The starting design was an antibody Fv modelled against a bacterial DUF1902 domain-containing protein. Nothing was tested at the bench: all structures and effects on binding are computed predictions.

Target: MRNVIQSRTTGAFLAPSFEDGQPEWVMLLCEAAIVEDLETCVQLIEDHTEPFHRPQVIDLDDLYKKQEPTHG

Starting design: VH: QVQLVQSGAEVKKPGASVKVSCKASGYNFLLAPIEWVRQAPRQGLEWMGEILPLLGRTRLNQKFKDRVTMTRDTSTSTVYMELSSLRSEDTAVYYCARDLNNNGLDYWGQGTLVTVSS VL: DIVMTQTPLSLSVTPGQPASISCRSSQSLVIPNGNTRLYWYLHKPGQPPQLLIYEASNRASGVPDRFSGSGSGTDFTLKISRVEAEDVGVYYCMQDYGESSTFGGGTKVEIK

Co-folded model of the target and the binder:
Amino acid sequence: MRNVIQSRTTGAFLAPSFEDGQPEWVMLLCEAAIVEDLETCVQLIEDHTEPFHRPQVIDLDDLYKKQEPTHG
Amino acid sequence: QVQLVQSGAEVKKPGASVKVSCKASGYNFLLAPIEWVRQAPRQGLEWMGEILPLLGRTRLNQKFKDRVTMTRDTSTSTVYMELSSLRSEDTAVYYCARDLNNNGLDYWGQGTLVTVSS
Amino acid sequence: DIVMTQTPLSLSVTPGQPASISCRSSQSLVIPNGNTRLYWYLHKPGQPPQLLIYEASNRASGVPDRFSGSGSGTDFTLKISRVEAEDVGVYYCMQDYGESSTFGGGTKVEIK
């Protein structure tokens, strides 16, 4: 299971920081953090995102069965 | 096959509460917000709010904020919408729908008629 | 709340003729990644609503190619190139960017 976390407000994806610190929002899917389990997704959302973003988990494996994700 | 199956029609008196269920199948229930939309007779569609089953977080239309509660049961893949202090203008068909991957409300439940009358 | 204004309120169309429905939002629906939070739904009598167009211009799965969506920032159009009897119903635009999602008032399409 390969998941990414997307901001519903901006379309950006949650990614690892280049500098030691909190994850950052990036516009390119190829830079997004890939998270394999939903418990970790929940932890990342709760620890590192503001409610403004209304974050949503996107299952990349399920998405490839239908169409490409919305560009973000 | 994606399905959203709602509970049956209800008749209520003013001041009562109603709880409508929406059972999801055929996809990963945790990942898609479930949105609630109603339509009163001869009126347009009205968004009531949403719940993300993964976290149980909600986003509610401020018009209904004090009267609506949305919950989920992950073990049965079911969401619930409860509307309290019912008034005659709450007579409507209530729909649940999913929003997978921000591609719009692509699957809808069959609707639940709630009639509020004295 | 973002106000969605649809015109016309109703259309009576001869079968096989085109139809065009306008939707205007009170503010831009373009989000920072460039996507547009504008959706079109058809509500046929006796059925739940069905998604026609997502993100202003993309047809949902199973939607015939006679339906197309277009528009910019605040002004959007749904076109039906050749109206068929099965297209009768009320069409709604909807935005999903504001604090609350909101629908337009609807456009009823009937066959002459």

Binder residues are marked heavy or light and numbered sequentially along each chain; all others are the target's. Heavy Leu30, Leu31, Leu54 and Leu55 covered a hydrophobic patch formed by target Leu38, Val42, Ile45 and Val57. Heavy Glu35, Glu50 and Asp99 and light Asp96 formed salt bridges with target Arg8, while CDR-L1 lay against target Thr10 and Gly11.

## Candidate 1

Heavy Leu31Gln/light Pro32Phe replaced a leucine lying against target Leu38, Val57 and Asp59 and a proline against Thr10. Carrying these swaps, the Fv was predicted to bind far more weakly than the start, which stayed the baseline. It could not be placed reliably on the target, so no contacts explain the drop.

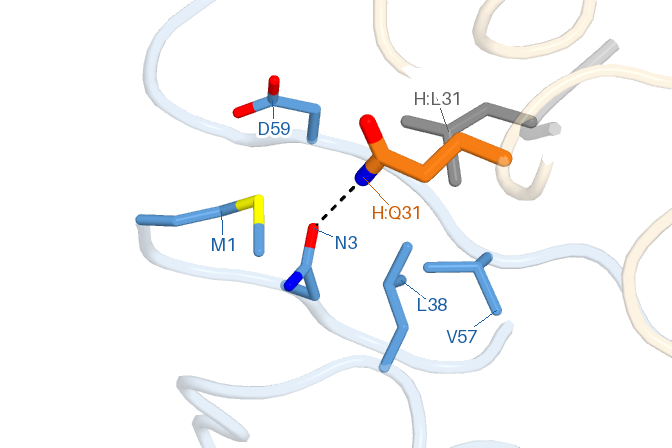
Heavy Leu31Gln near target Leu38, Val57 and Asp59, with the old side chain gray, the new one orange and target residues blue. In every panel, a dashed line is a polar contact in that particular model; the text counts only contacts that most of the models share.

## Candidate 2

In heavy Asn101Phe/light Tyr54Leu, the asparagine had touched target Ile58 and Leu63, while the framework tyrosine had no lasting contact. Swapping in the pair was expected to give a stronger binder, and it became the baseline. Heavy Phe101 rested on target Asp62 and Leu63, and light Leu54 stayed out of the interface. The ring's broad face against this helix is the likelier cause, though neither swap was tried alone.

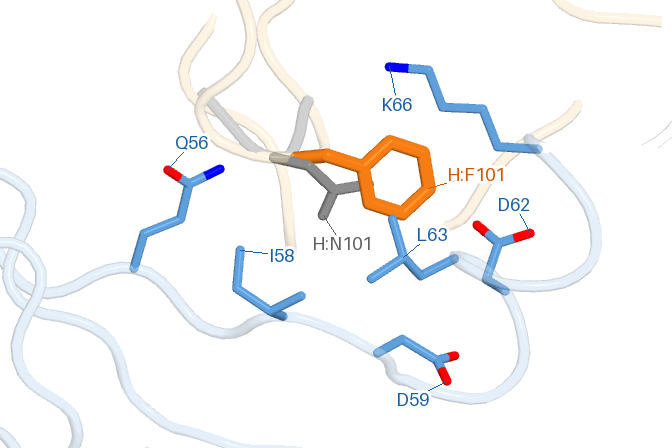
Heavy Asn101Phe near target Ile58, Asp62 and Leu63.

## Candidate 3

Heavy Phe101Pro/light Ile31Ser replaced that ring and an isoleucine touching target Thr10. Given these swaps, the model expected diminished binding. The proline sat on target Gln56 and Ile58, the serine only grazed Thr9, and heavy Leu30 lost target Leu38. Reduced packing in either chain could be responsible.

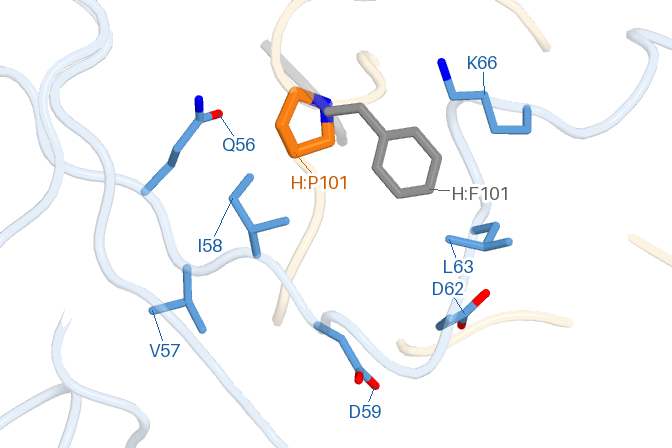
Heavy Phe101Pro near target Gln56, Ile58, Asp62 and Leu63.

## Candidate 4

Heavy Leu100Gln/Phe101Asn/light Pro32Gly changed a leucine whose backbone bonded to target Gln56, the ring on Asp62 and Leu63, and the proline on Thr10. With them, the Fv was modelled as a weaker binder than the baseline. The glutamine hydrogen-bonded to target Asp62 and the glycine to the Thr10 backbone, but the asparagine reached only Ile58. The new bonds may not have repaid the lost packing.

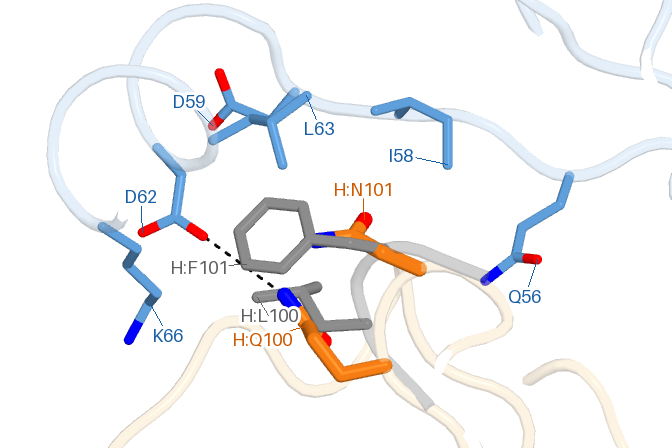
Heavy Leu100Gln/Phe101Asn near target Gln56, Ile58 and Asp62.

## Candidate 5

Heavy Leu55Phe/Phe101Ile/light Ile31Val altered residues touching target Ile45 and Glu46, Asp62 and Leu63, and Thr10, respectively. These swaps were predicted to leave a far weaker binder. The new phenylalanine met target Val42 and Ile45, the isoleucine settled on Ile58, and the valine kept Thr10. Losing the helix contact, along with heavy Leu30's hold on target Leu38, may have contributed, but does not explain so large a drop.

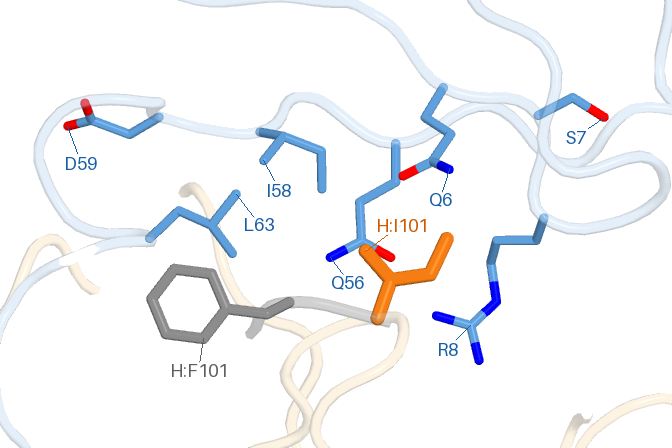
Heavy Phe101Ile near target Gln56, Ile58 and Leu63.

## Candidate 6

Heavy Arg57Ile/Phe101Ser/light Tyr97His removed the same ring, an arginine skimming target Ile45, Glu46 and Pro55, and a tyrosine skimming Thr9 and Arg54. The model expected poorer binding. The isoleucine found no stable partner, the serine touched target Ile58, and the histidine made a backbone hydrogen bond to Arg54. Serine was probably too short to replace the ring's packing.

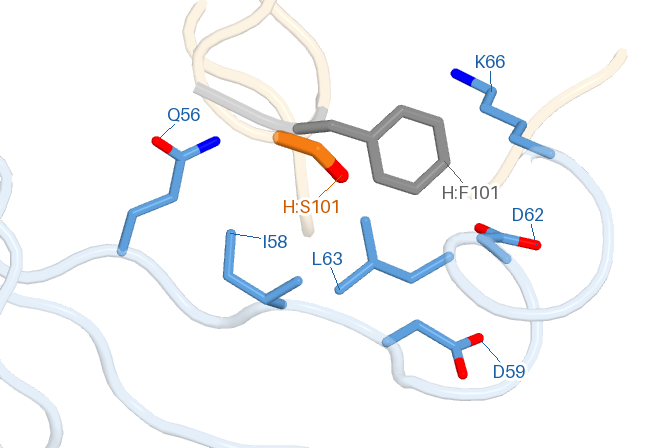
Heavy Phe101Ser near target Ile58, Asp62 and Leu63.

## Candidate 7

Heavy Arg57Val/light Ile31Ser exchanged that loosely engaged arginine and the isoleucine on target Thr10. Carrying both, the Fv was computed to bind less well than the baseline. The valine made no lasting contact, the serine merely brushed target Thr9 and Thr10, and packing on target Leu38 and Asp62 thinned. Serine offers little surface to a threonine's methyl group, which may explain part of the loss.

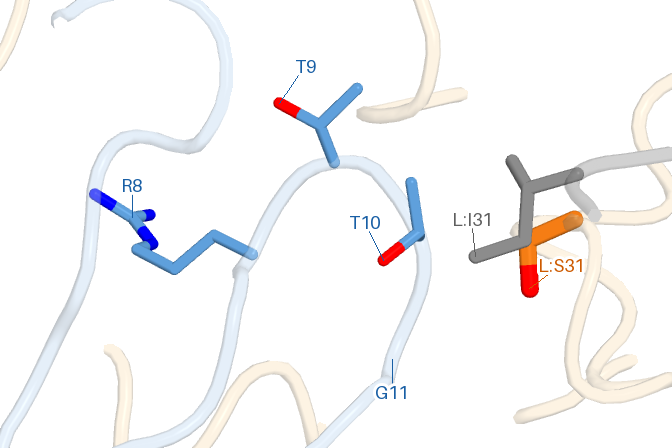
Light Ile31Ser near target Thr9 and Thr10.

## Candidate 8

Heavy Pro33Tyr/Leu100Tyr/Asn102Gln changed a proline resting on target Gln56, a leucine backbone-bonded to it, and an asparagine loosely near Gln6, Arg8 and Gln56. Swapping these in was predicted to strengthen binding, and all were carried forward.

Heavy Tyr33 lay against target Arg8, Pro55 and Gln56 and hydrogen-bonded to the backbone of Arg54 and Pro55. Heavy Tyr100 packed against and bonded to target Asp62, while heavy Gln102 bonded to target Gln6 and touched Arg8. Larger side chains with polar tips plausibly added packing and hydrogen bonds together, though their shares cannot be separated.

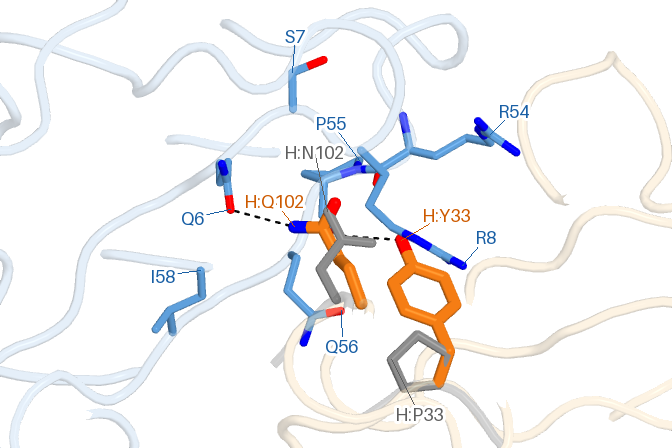
Heavy Pro33Tyr/Asn102Gln near target Gln6, Arg8, Pro55 and Gln56.

## Candidate 9

Light Pro32Gly/Tyr97Leu replaced residues lying on target Thr10 and Thr9, respectively. Given this pair, the model expected essentially unaltered binding, and the baseline stood. The glycine bonded backbone to backbone with target Thr10, while the leucine hardly reached Thr9 or Arg54. New polar contacts, including a salt bridge from heavy Glu50 to target Arg54, may have offset the lost packing.

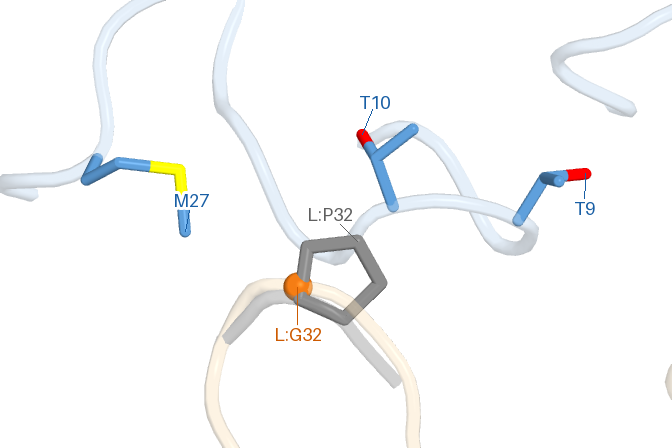
Light Pro32Gly near target Thr9, Thr10 and Met27.

## Candidate 10

Heavy Tyr33Phe/Gln102Asn removed the hydroxyl bonded to the target backbone at Arg54 and Pro55 and shortened the amide bonded to Gln6. With these swaps, the Fv was predicted to bind much like the baseline, which was kept. The phenylalanine still covered target Arg8 and Gln56, and the asparagine bonded to Gln6, Arg8 and Gln56. Either the hydroxyl mattered little or the asparagine compensated.

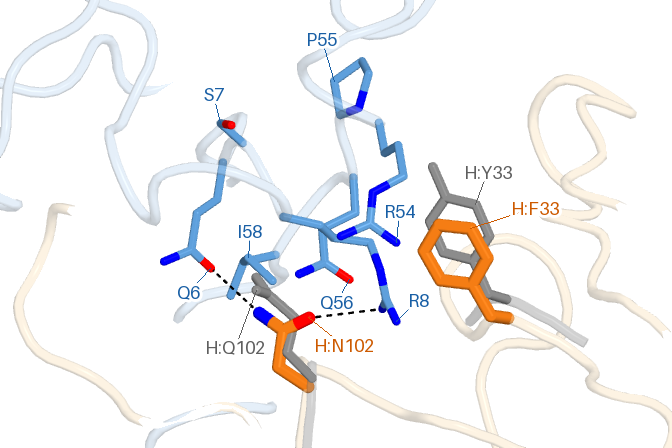
Heavy Tyr33Phe/Gln102Asn near target Gln6, Arg8 and Gln56.

## Candidate 11

In light Asn33Gln/Tyr97Leu, the asparagine had shared a backbone hydrogen bond with target Thr10 and touched Gly11, and the tyrosine had touched Thr9. The swaps were expected to leave an equally good binder and were not retained. The glutamine kept both contacts, presumably because a backbone bond depends little on side-chain length. The leucine again made only glancing contact.

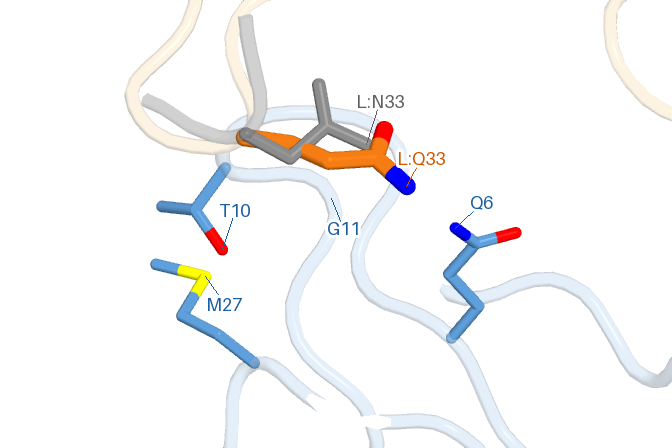
Light Asn33Gln near target Thr10 and Gly11.

## Candidate 12

Heavy Leu55Phe/Arg57Trp enlarged a leucine on target Val42, Ile45 and Glu46 and an arginine skimming the surface from Ile45 to Pro55. The model expected reduced binding. The phenylalanine kept the leucine's partners, and the tryptophan covered target Ile45, Glu50, Pro51 and Pro55. However, heavy Tyr33 lost target Gln56 and heavy Leu54 lost target Val57, suggesting that the added bulk displaced its neighbours.

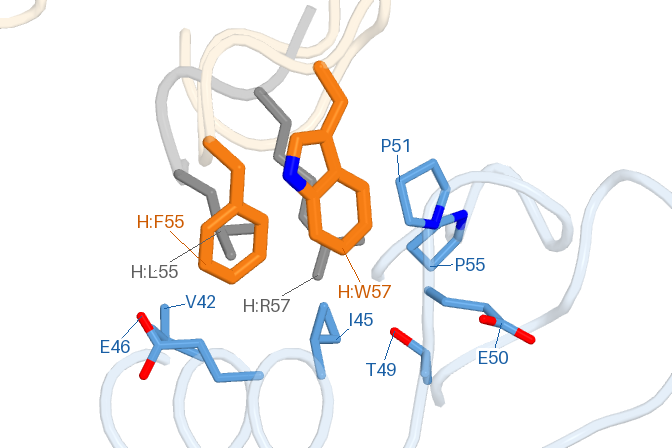
Heavy Leu55Phe/Arg57Trp near target Val42, Ile45, Pro51 and Pro55.

## Candidate 13

Heavy Leu52Tyr replaced a leucine that scarcely reached target Pro55. Carrying this swap alone, the Fv was predicted to bind more strongly and became the baseline. The tyrosine lay on target Gln56 and hydrogen-bonded to the Val57 backbone, probably because it had both the reach and the hydroxyl to engage that strand. Nearby, heavy Tyr100 gained a backbone bond to target Gln56, and heavy Glu50 switched its salt bridge from target Arg8 to Arg54.

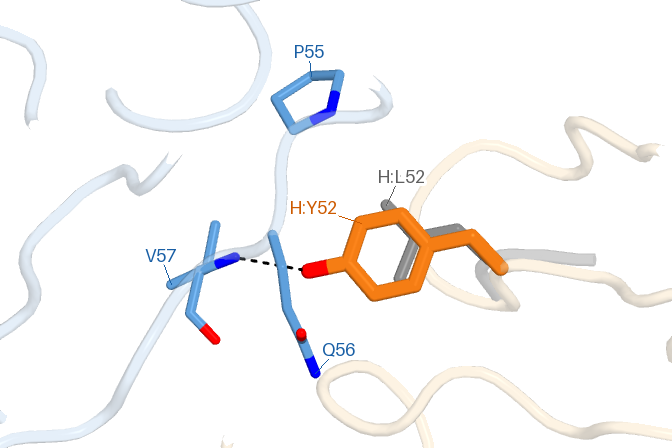
Heavy Leu52Tyr near target Pro55, Gln56 and Val57.

## Candidate 14

Heavy Leu31Gly/Tyr52Asp/Phe101Ile replaced that tyrosine, the leucine on target Leu38 and Val57, and the ring on Asp62, Leu63 and Lys66. Swapping these in gave a weaker predicted binder. The glycine kept only a backbone bond to target Gln56, the aspartate grazed Pro55, and the isoleucine lay on Gln56 and Ile58. Packing lost across these sites likely added up.

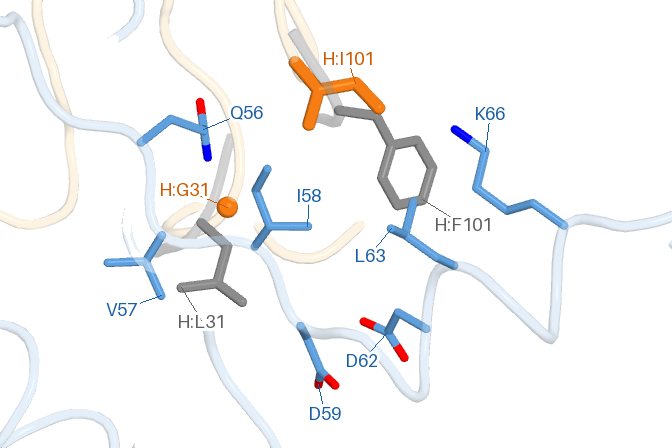
Heavy Leu31Gly/Phe101Ile near target Gln56, Val57, Ile58 and Leu63.

## Candidate 15

Heavy Tyr33Ser/Phe101Asn removed one ring from target Arg8 and Gln56 and another from Asp62, Leu63 and Lys66. Given both, the model expected about the same binding, and the baseline stayed. The serine hydrogen-bonded to target Arg8 and the asparagine touched Ile58. Heavy Glu50 regained its bridge to target Arg8 as heavy Asp99 lost its own. This polar rearrangement may have compensated, but the contacts do not fully explain why both rings could go.

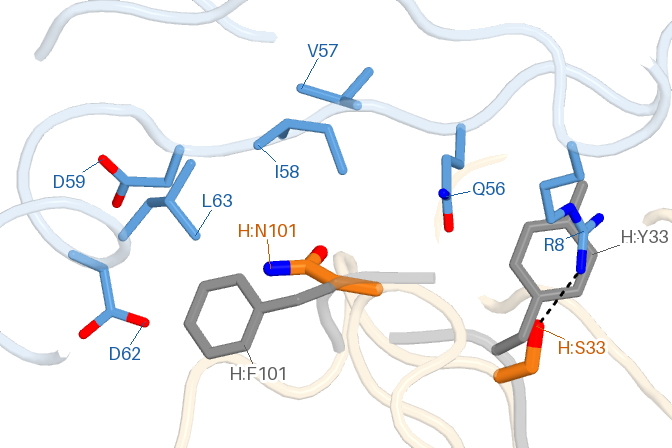
Heavy Tyr33Ser/Phe101Asn near target Arg8, Gln56, Ile58 and Asp62.

## Candidate 16

Light Tyr97Arg changed a residue that now only brushed target Thr9. With it, predicted binding was little different from the baseline's, and the swap was left out. The arginine found no steady partner, and light Asp96 lost its backbone bond to target Arg54. The side chain here apparently contributed little.

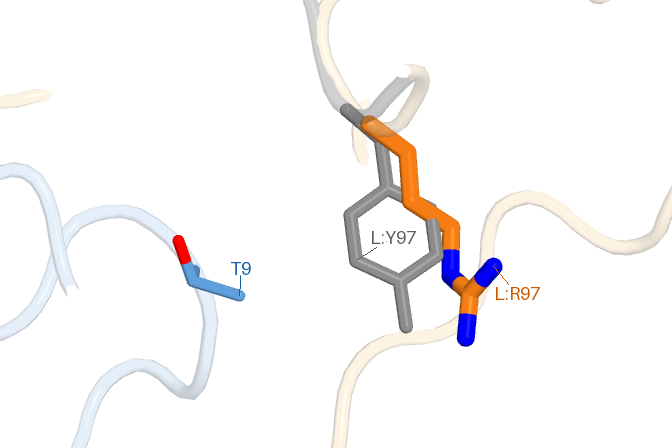
Light Tyr97Arg near target Thr9.

## Candidate 17

Heavy Tyr33Pro/light Pro32Gly replaced the tyrosine on target Arg8 and Gln56 and the proline on Thr10. These swaps were expected to leave a weaker binder. The new proline hardly met target Arg8 or Gln56, and heavy Asp99 lost its bonds to both, while the glycine again bonded to the target Thr10 backbone. Since that glycine was tolerated in candidate 9, suspicion falls on heavy Pro33, which has neither an aromatic face nor a hydrogen-bond donor.

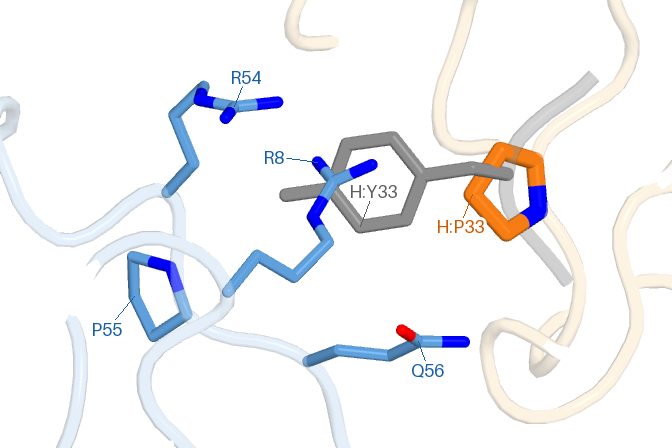
Heavy Tyr33Pro near target Arg8, Arg54, Pro55 and Gln56.

## The resulting design

Candidate 13 was the best overall and was predicted to bind far better than the start. It carried heavy Pro33Tyr/Leu52Tyr/Leu100Tyr/Asn101Phe/Asn102Gln and light Tyr54Leu.

Final design: VH: QVQLVQSGAEVKKPGASVKVSCKASGYNFLLAYIEWVRQAPRQGLEWMGEIYPLLGRTRLNQKFKDRVTMTRDTSTSTVYMELSSLRSEDTAVYYCARDYFQNGLDYWGQGTLVTVSS VL: DIVMTQTPLSLSVTPGQPASISCRSSQSLVIPNGNTRLYWYLHKPGQPPQLLILEASNRASGVPDRFSGSGSGTDFTLKISRVEAEDVGVYYCMQDYGESSTFGGGTKVEIK

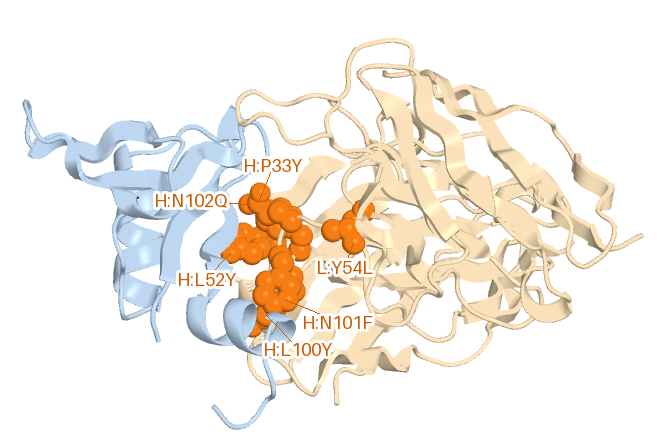
The final complex, with the target pale blue, the binder pale orange and side chains that differ from the start as orange spheres.

## What this target wants

The predictions favor a binder centred on target Arg8 and the Pro55 to Val57 strand. Heavy Asp99 and light Asp96 paired with that arginine, heavy Glu50 with target Arg54, and heavy Tyr52 with the strand's backbone. Heavy 33 suited an aromatic ring, though serine was tolerated in one combination, and heavy 102 suited an amide. Against the target helix at Asp62 and Leu63, the model favors heavy Tyr100 and Phe101. Replacing the latter accompanied weaker predicted binding in all but one case, always alongside other swaps.

Around this core, the predictions favor leucines at heavy 30, 31, 54 and 55 on the hydrophobic patch, with light Ile31 and the backbone of light 33 holding target Thr10. Light 97 tolerated leucine or arginine. On the evidence of combined swaps, they disfavor glutamine or glycine at heavy 31, a return to proline at heavy 33, serine at light 31, phenylalanine at heavy 55 and hydrophobic replacements for heavy Arg57.